Interviewer: The target is an anti-sigma factor antagonist from an unclassified Streptomyces: MSRSTVDGVDVVSPRGEIDHDTGRLFRAALEATDGWGGGRMVVDLSEVTFMDSTGVNVLVTAHHAALAGGGRLRLAVPRGPVLRVLELVGLDGVIAICPTVEEALAD

The starting binder is a nanobody: QVQLQESGGGLVQAGGSLRLSCVASGRTSSLVTHVWFRQAPGKERKFVAAIFGGIAAYAESVKGRFTISRDNAKNTVHLQMNSLKPEDTAVYYCHSSTRGGRYQYWGKGTQVTVSS

Designer: All structures and binding outcomes here are computed predictions, not measurements.

Interviewer: Would mutating the binder's threonine 33 to glutamate, numbering sequentially along the chain, raise or lower binding?

Designer: Raise it greatly, the prediction says. The starting design has no reliable placement, whereas Glu33, in CDR1, hydrogen-bonds to the target's helical His63 and His64 and rests against its Val94. A carboxylate can accept bonds from both histidines, which may anchor the complex. This variant becomes the reference.

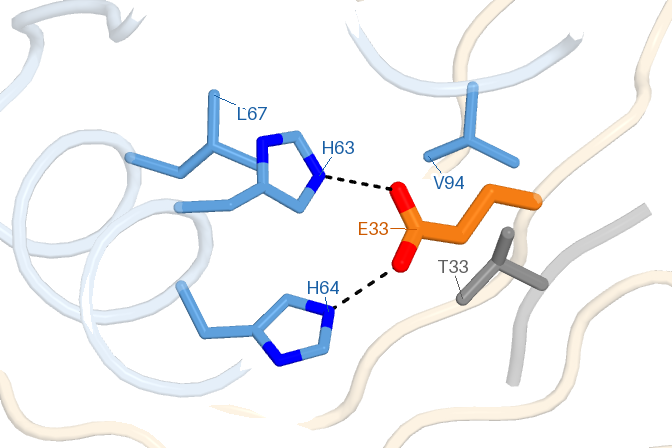
Threonine 33 to glutamate, with the old side chain gray, the new one orange, and target His63, His64, Leu67 and Val94 blue. Each close-up shows one of several predicted models, with close polar atoms joined by dashes; some don't hold up in repeat predictions, and the text doesn't count them.

Interviewer: What would you expect from serine 97 to threonine?

Designer: Expect roughly unchanged binding. Neither residue at this CDR3 position keeps in contact with the target, so Ser97 stays.

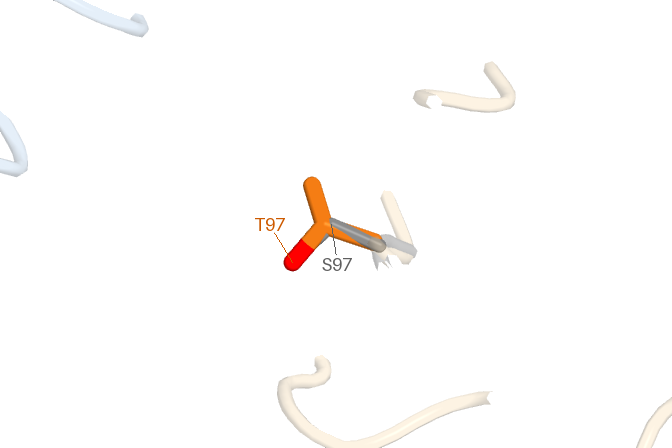
Serine 97 to threonine, with no target residue near enough to draw.

Interviewer: How would the binder fare with glutamate 33 to tyrosine?

Designer: Likely far worse than the reference. The model no longer settles on a pose. A bulky, neutral ring probably cannot reproduce glutamate's bonds to the two target histidines.

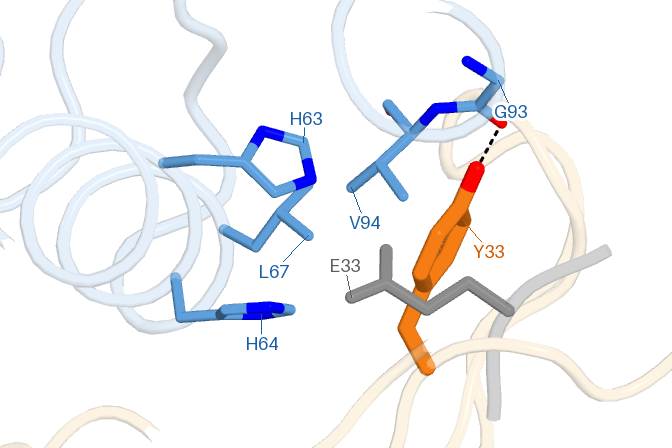
Glutamate 33 to tyrosine, with target His63, His64, Leu67 and Val94.

Interviewer: Does phenylalanine 52 to glutamate favor binding or disfavor it?

Designer: It is predicted to disfavor it strongly. Phe52, in CDR2, lies against the target's Leu91 and Val94, while the variant cannot be placed with confidence. Burying a charge against those nonpolar side chains is presumably costly.

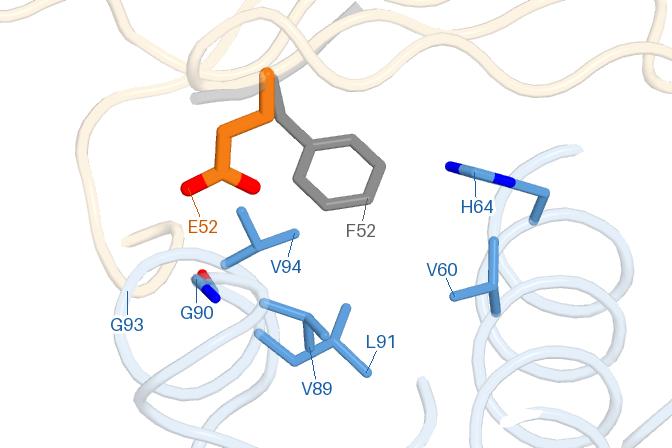
Phenylalanine 52 to glutamate, laid onto the earlier pose, with target Val60, Val89, Leu91 and Val94.

Interviewer: Does alanine 50 to histidine impair binding?

Designer: Yes, predicted binding is badly impaired. Ala50, in CDR2, sits against target His64. Histidine keeps that contact and adds a hydrogen bond there, but binder Arg45 loses its bond to the backbone of target Ala68, and binder Phe52 leaves target Leu91. The larger side chain may disturb the surrounding fit.

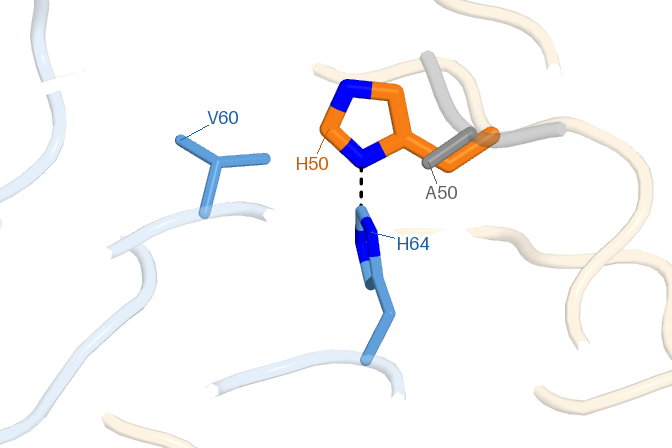
Alanine 50 to histidine, with target Val60 and His64.

Interviewer: Is binding lower or higher after alanine 50 to leucine?

Designer: Much lower, as modelled, with no dependable pose. Both a polar and a nonpolar replacement do poorly, which suggests there is little room beside target His64. Ala50 stays.

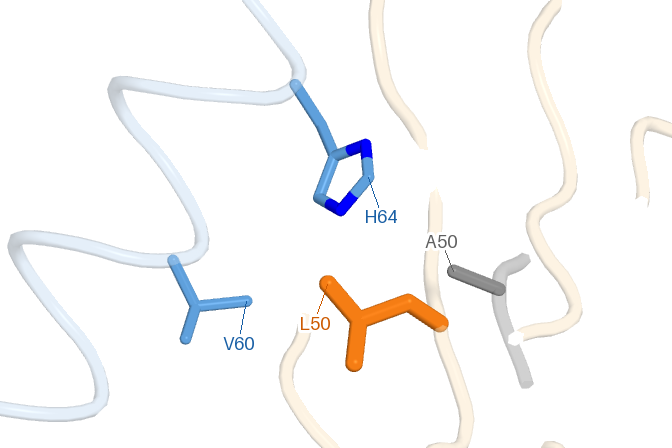
Alanine 50 to leucine, with target Val60 and His64.

Interviewer: Would valine 35 to threonine raise or lower binding?

Designer: Neither; predicted binding is about the same. Both side chains only graze target His64 from CDR1, so the hydroxyl seems to offer little. Val35 stays.

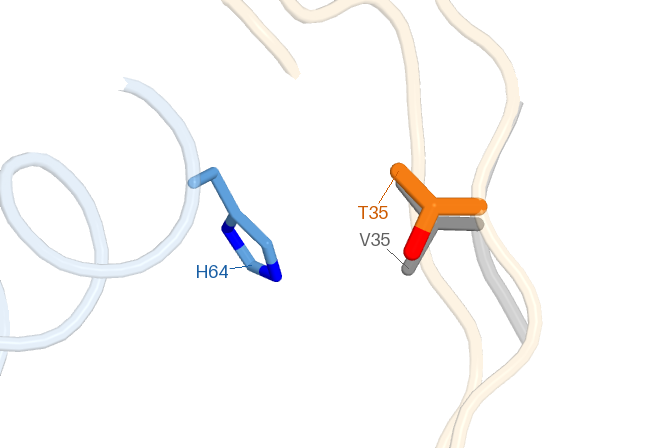
Valine 35 to threonine, with target His64.

Interviewer: What would you expect from glycine 100 to tyrosine?

Designer: Expect weaker binding. Gly100, in CDR3, brushes the target from Gly93 to Ala96. Tyrosine makes a backbone-to-backbone hydrogen bond with Gly93 and presses against Gly93 and Ala96. These closer contacts don't explain the decline, and glycine is retained.

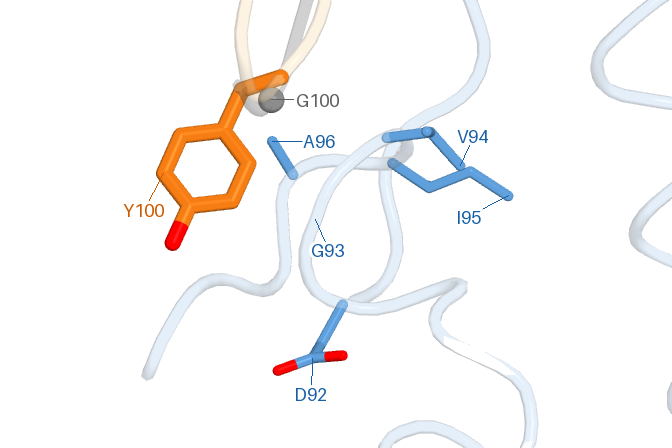
Glycine 100 to tyrosine, with target Asp92 through Ala96.

Interviewer: How would the binder fare with phenylalanine 52 to leucine?

Designer: Likely far worse than the reference. Leucine still meets target Leu91 and Val94 and adds Val60, but the pose shifts. Binder Ile55 reaches target Val56, and binder Ala57 reaches target Asn57 and Val60. Meanwhile binder Glu33 loses its bond to target His63, and binder Phe37 comes off target Leu67 and Ala68. The new contacts apparently cannot repay those losses.

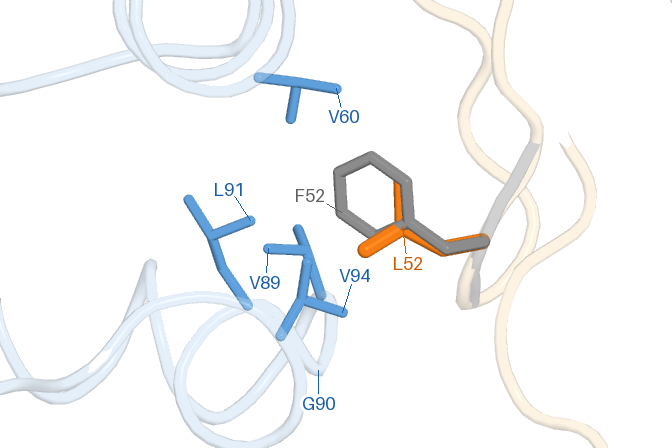
Phenylalanine 52 to leucine, the old binder laid onto the new pose, with target Val60, Leu91 and Val94.

Interviewer: Does valine 32 to glycine favor binding or disfavor it?

Designer: Neither, by the prediction. A faint contact between this CDR1 residue and target Gly93 disappears, and binder Phe52 parts from target Leu91, so both contacts seem dispensable here. The reference stands.

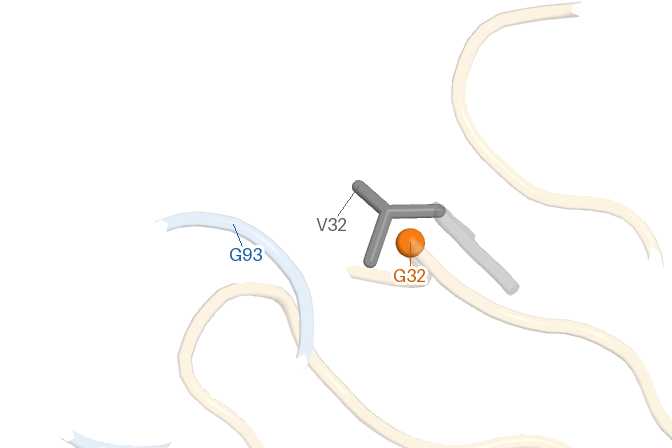
Valine 32 to glycine, with target Gly93.

Interviewer: Does isoleucine 55 to valine impair binding?

Designer: No, modelled binding is left intact. Ile55, in CDR2, leans on target Val89, which the shorter valine hardly reaches. That contact appears to matter little, but with no gain, Ile55 stays.

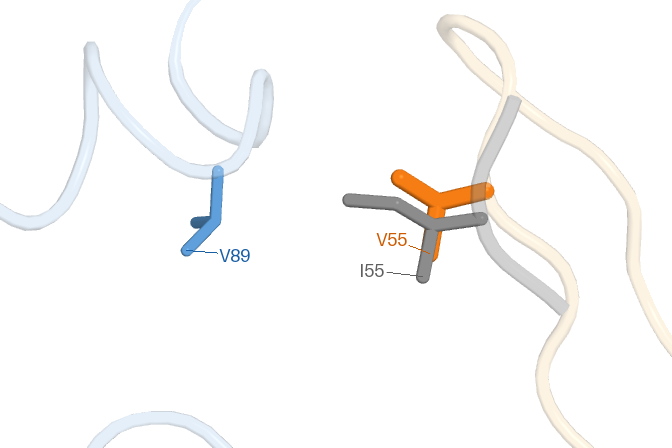
Isoleucine 55 to valine, with target Val89.

Interviewer: Is binding lower or higher after glutamate 33 to glutamine?

Designer: Far lower, in the prediction. Glutamine keeps the bond to target His64 and the contact with Val94 but loses the bond to His63, while binder Val35 settles against His64. The amide is nearly the same size as the carboxylate, so the charge, or the ability to bond to both histidines, probably matters.

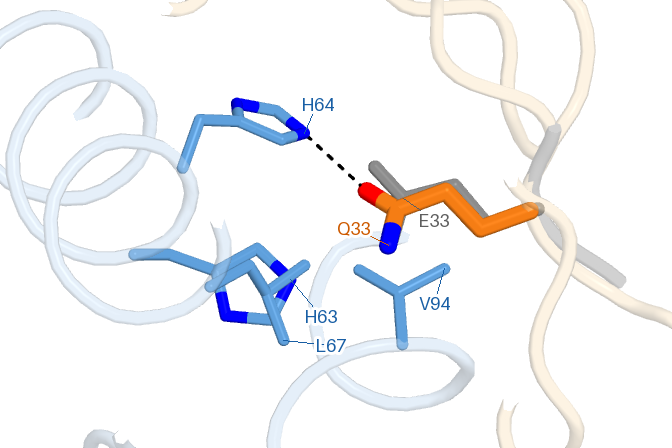
Glutamate 33 to glutamine, with target His63, His64, Leu67 and Val94.

Interviewer: Would glutamine 104 to glutamate raise or lower binding?

Designer: Raise it, according to the model. This CDR3 residue only skims target Leu67 before and after, so the contacts don't account for the gain. A longer-range effect of the charge is possible. Glu104 joins Glu33 in the reference.

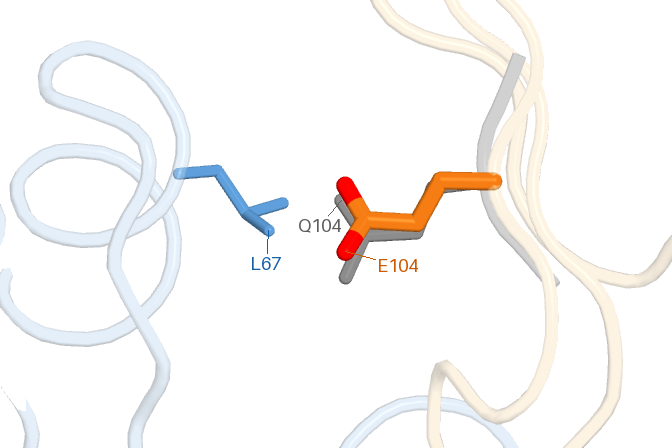
Glutamine 104 to glutamate, with target Leu67.

Interviewer: What would you expect from glutamate 33 to tyrosine on this new reference?

Designer: Expect much weaker binding again. With the carboxylate that bonds to target His63 and His64 gone, no convincing pose emerges, even with Glu104 present.

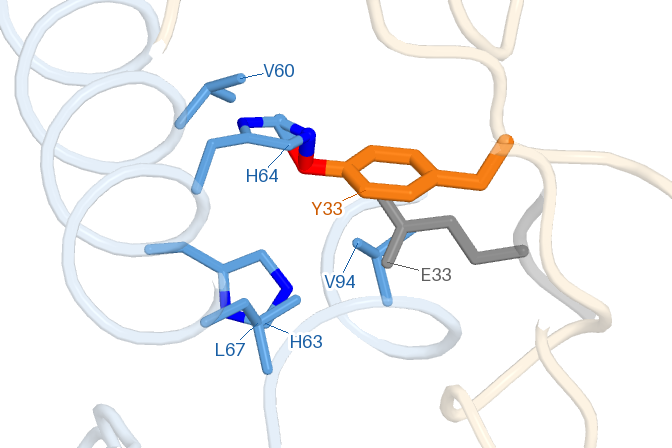
Glutamate 33 to tyrosine, with target Val60, His63, His64, Leu67 and Val94.

Interviewer: How would the binder fare with glycine 100 to alanine?

Designer: Likely on par with the reference, where Gly100 now has a backbone hydrogen bond to target Gly93. Alanine keeps it and touches target Ala96, while binder Arg45 gains packing against target Ala68. The additions bring no clear benefit, so Gly100 stays.

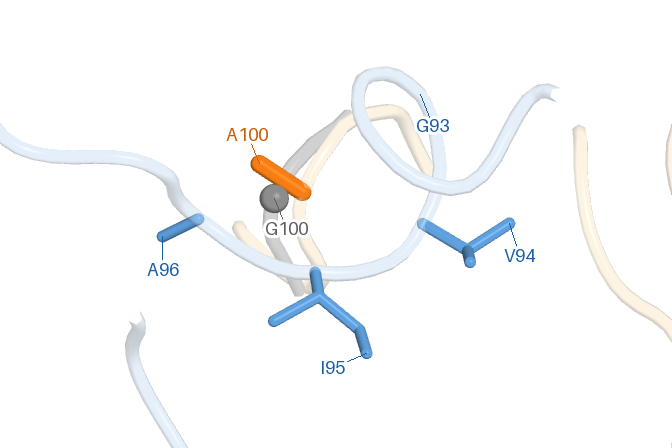
Glycine 100 to alanine, with target Gly93 through Ala96.

Interviewer: Does phenylalanine 52 to tryptophan favor binding or disfavor it?

Designer: It favors predicted binding. Tryptophan keeps the contacts with target Leu91 and Val94, extends to Val60 and Gly90, and hydrogen-bonds to the backbone of Val89. Its broader ring and its NH donor, which phenylalanine lacks, plausibly suit a nonpolar patch edged by a backbone carbonyl. This mutation is carried forward.

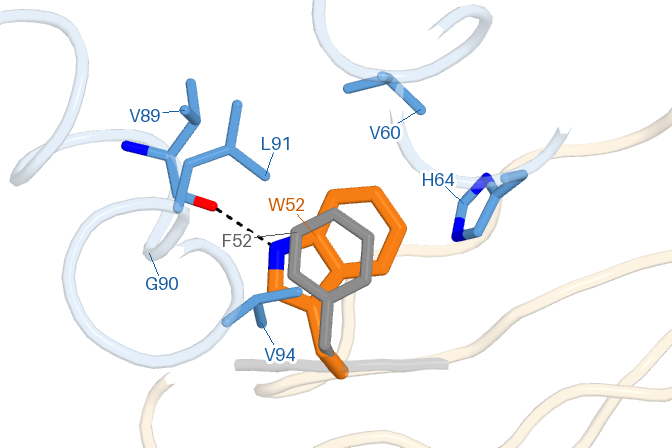
Phenylalanine 52 to tryptophan, with target Val60, Val89, Gly90, Leu91 and Val94.

Interviewer: Does arginine 99 to lysine impair binding?

Designer: No, computed binding holds about level. Either long, positive residue in CDR3 lies against target Gly93, so arginine's particular head group seems unnecessary. The reference keeps Arg99.

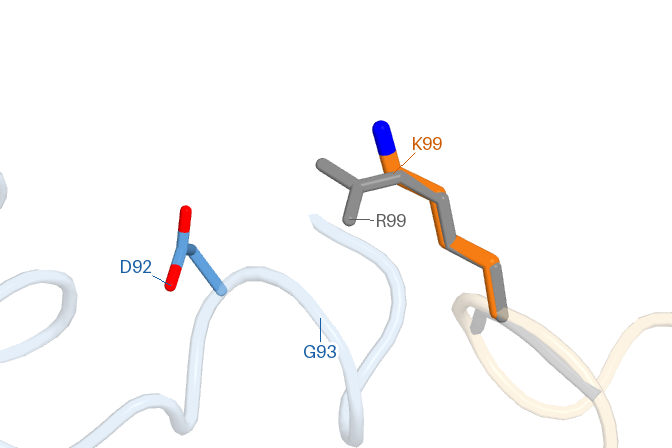
Arginine 99 to lysine, with target Asp92 and Gly93.

Interviewer: With Trp52 in place, is binding lower or higher after glycine 100 to alanine?

Designer: Neither; it is predicted to be essentially the same. The backbone bond to target Gly93 persists, and the added methyl again meets target Ala96 without evident advantage. Gly100 stays.

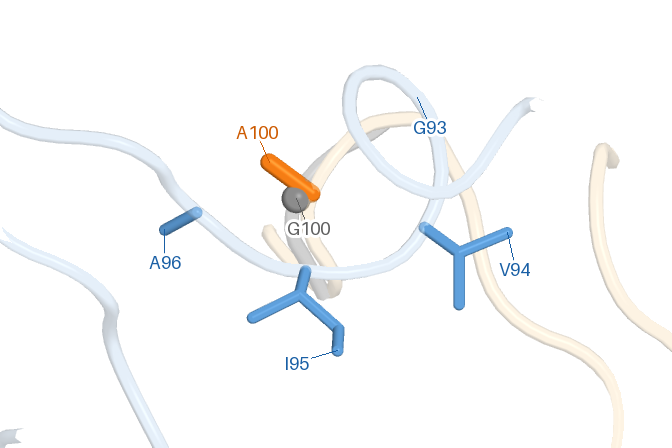
Glycine 100 to alanine, with target Gly93, Val94, Ile95 and Ala96.

Interviewer: Which design comes out best overall?

Designer: The one combining threonine 33 to glutamate, phenylalanine 52 to tryptophan and glutamine 104 to glutamate. It has a confidently modelled interface and is predicted to bind far better than the start.

Its sequence is: QVQLQESGGGLVQAGGSLRLSCVASGRTSSLVEHVWFRQAPGKERKFVAAIWGGIAAYAESVKGRFTISRDNAKNTVHLQMNSLKPEDTAVYYCHSSTRGGRYEYWGKGTQVTVSS

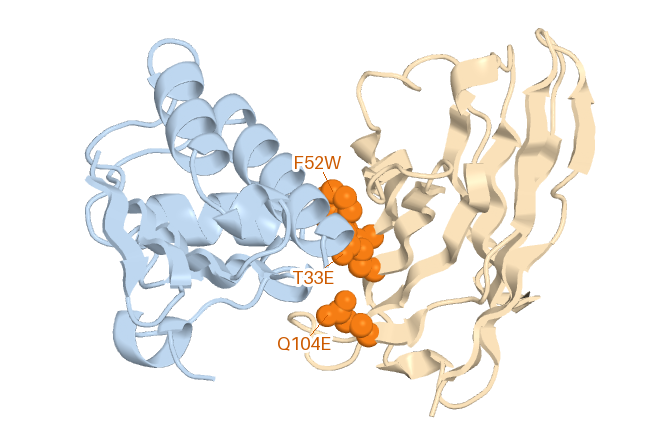
The whole final complex, with the target pale blue, the binder pale orange, and the side chains that differ from the start as orange spheres.

Interviewer: What does this target want from a binder?

Designer: The predictions favor glutamate at binder position 33, bonding to target His63 and His64, and a large aromatic at 52, preferably tryptophan, covering target Val60, Leu91 and Val94. They favor a small residue at 50 and, for unclear reasons, glutamate at 104.

Around these, the binder's framework residues Phe37, Arg45 and Phe47 meet the target helix at His64, Leu67 and Ala68, though no variant tests them. Binder position 100 bonds to target Gly93 through its backbone, and glycine or alanine serves. The changes tried at binder positions 32, 35, 55, 97 and 99 make little difference.

The predictions argue against glutamine or tyrosine at 33, leucine or glutamate at 52, bulk at 50 and tyrosine at 100, even where the replacement adds contacts of its own.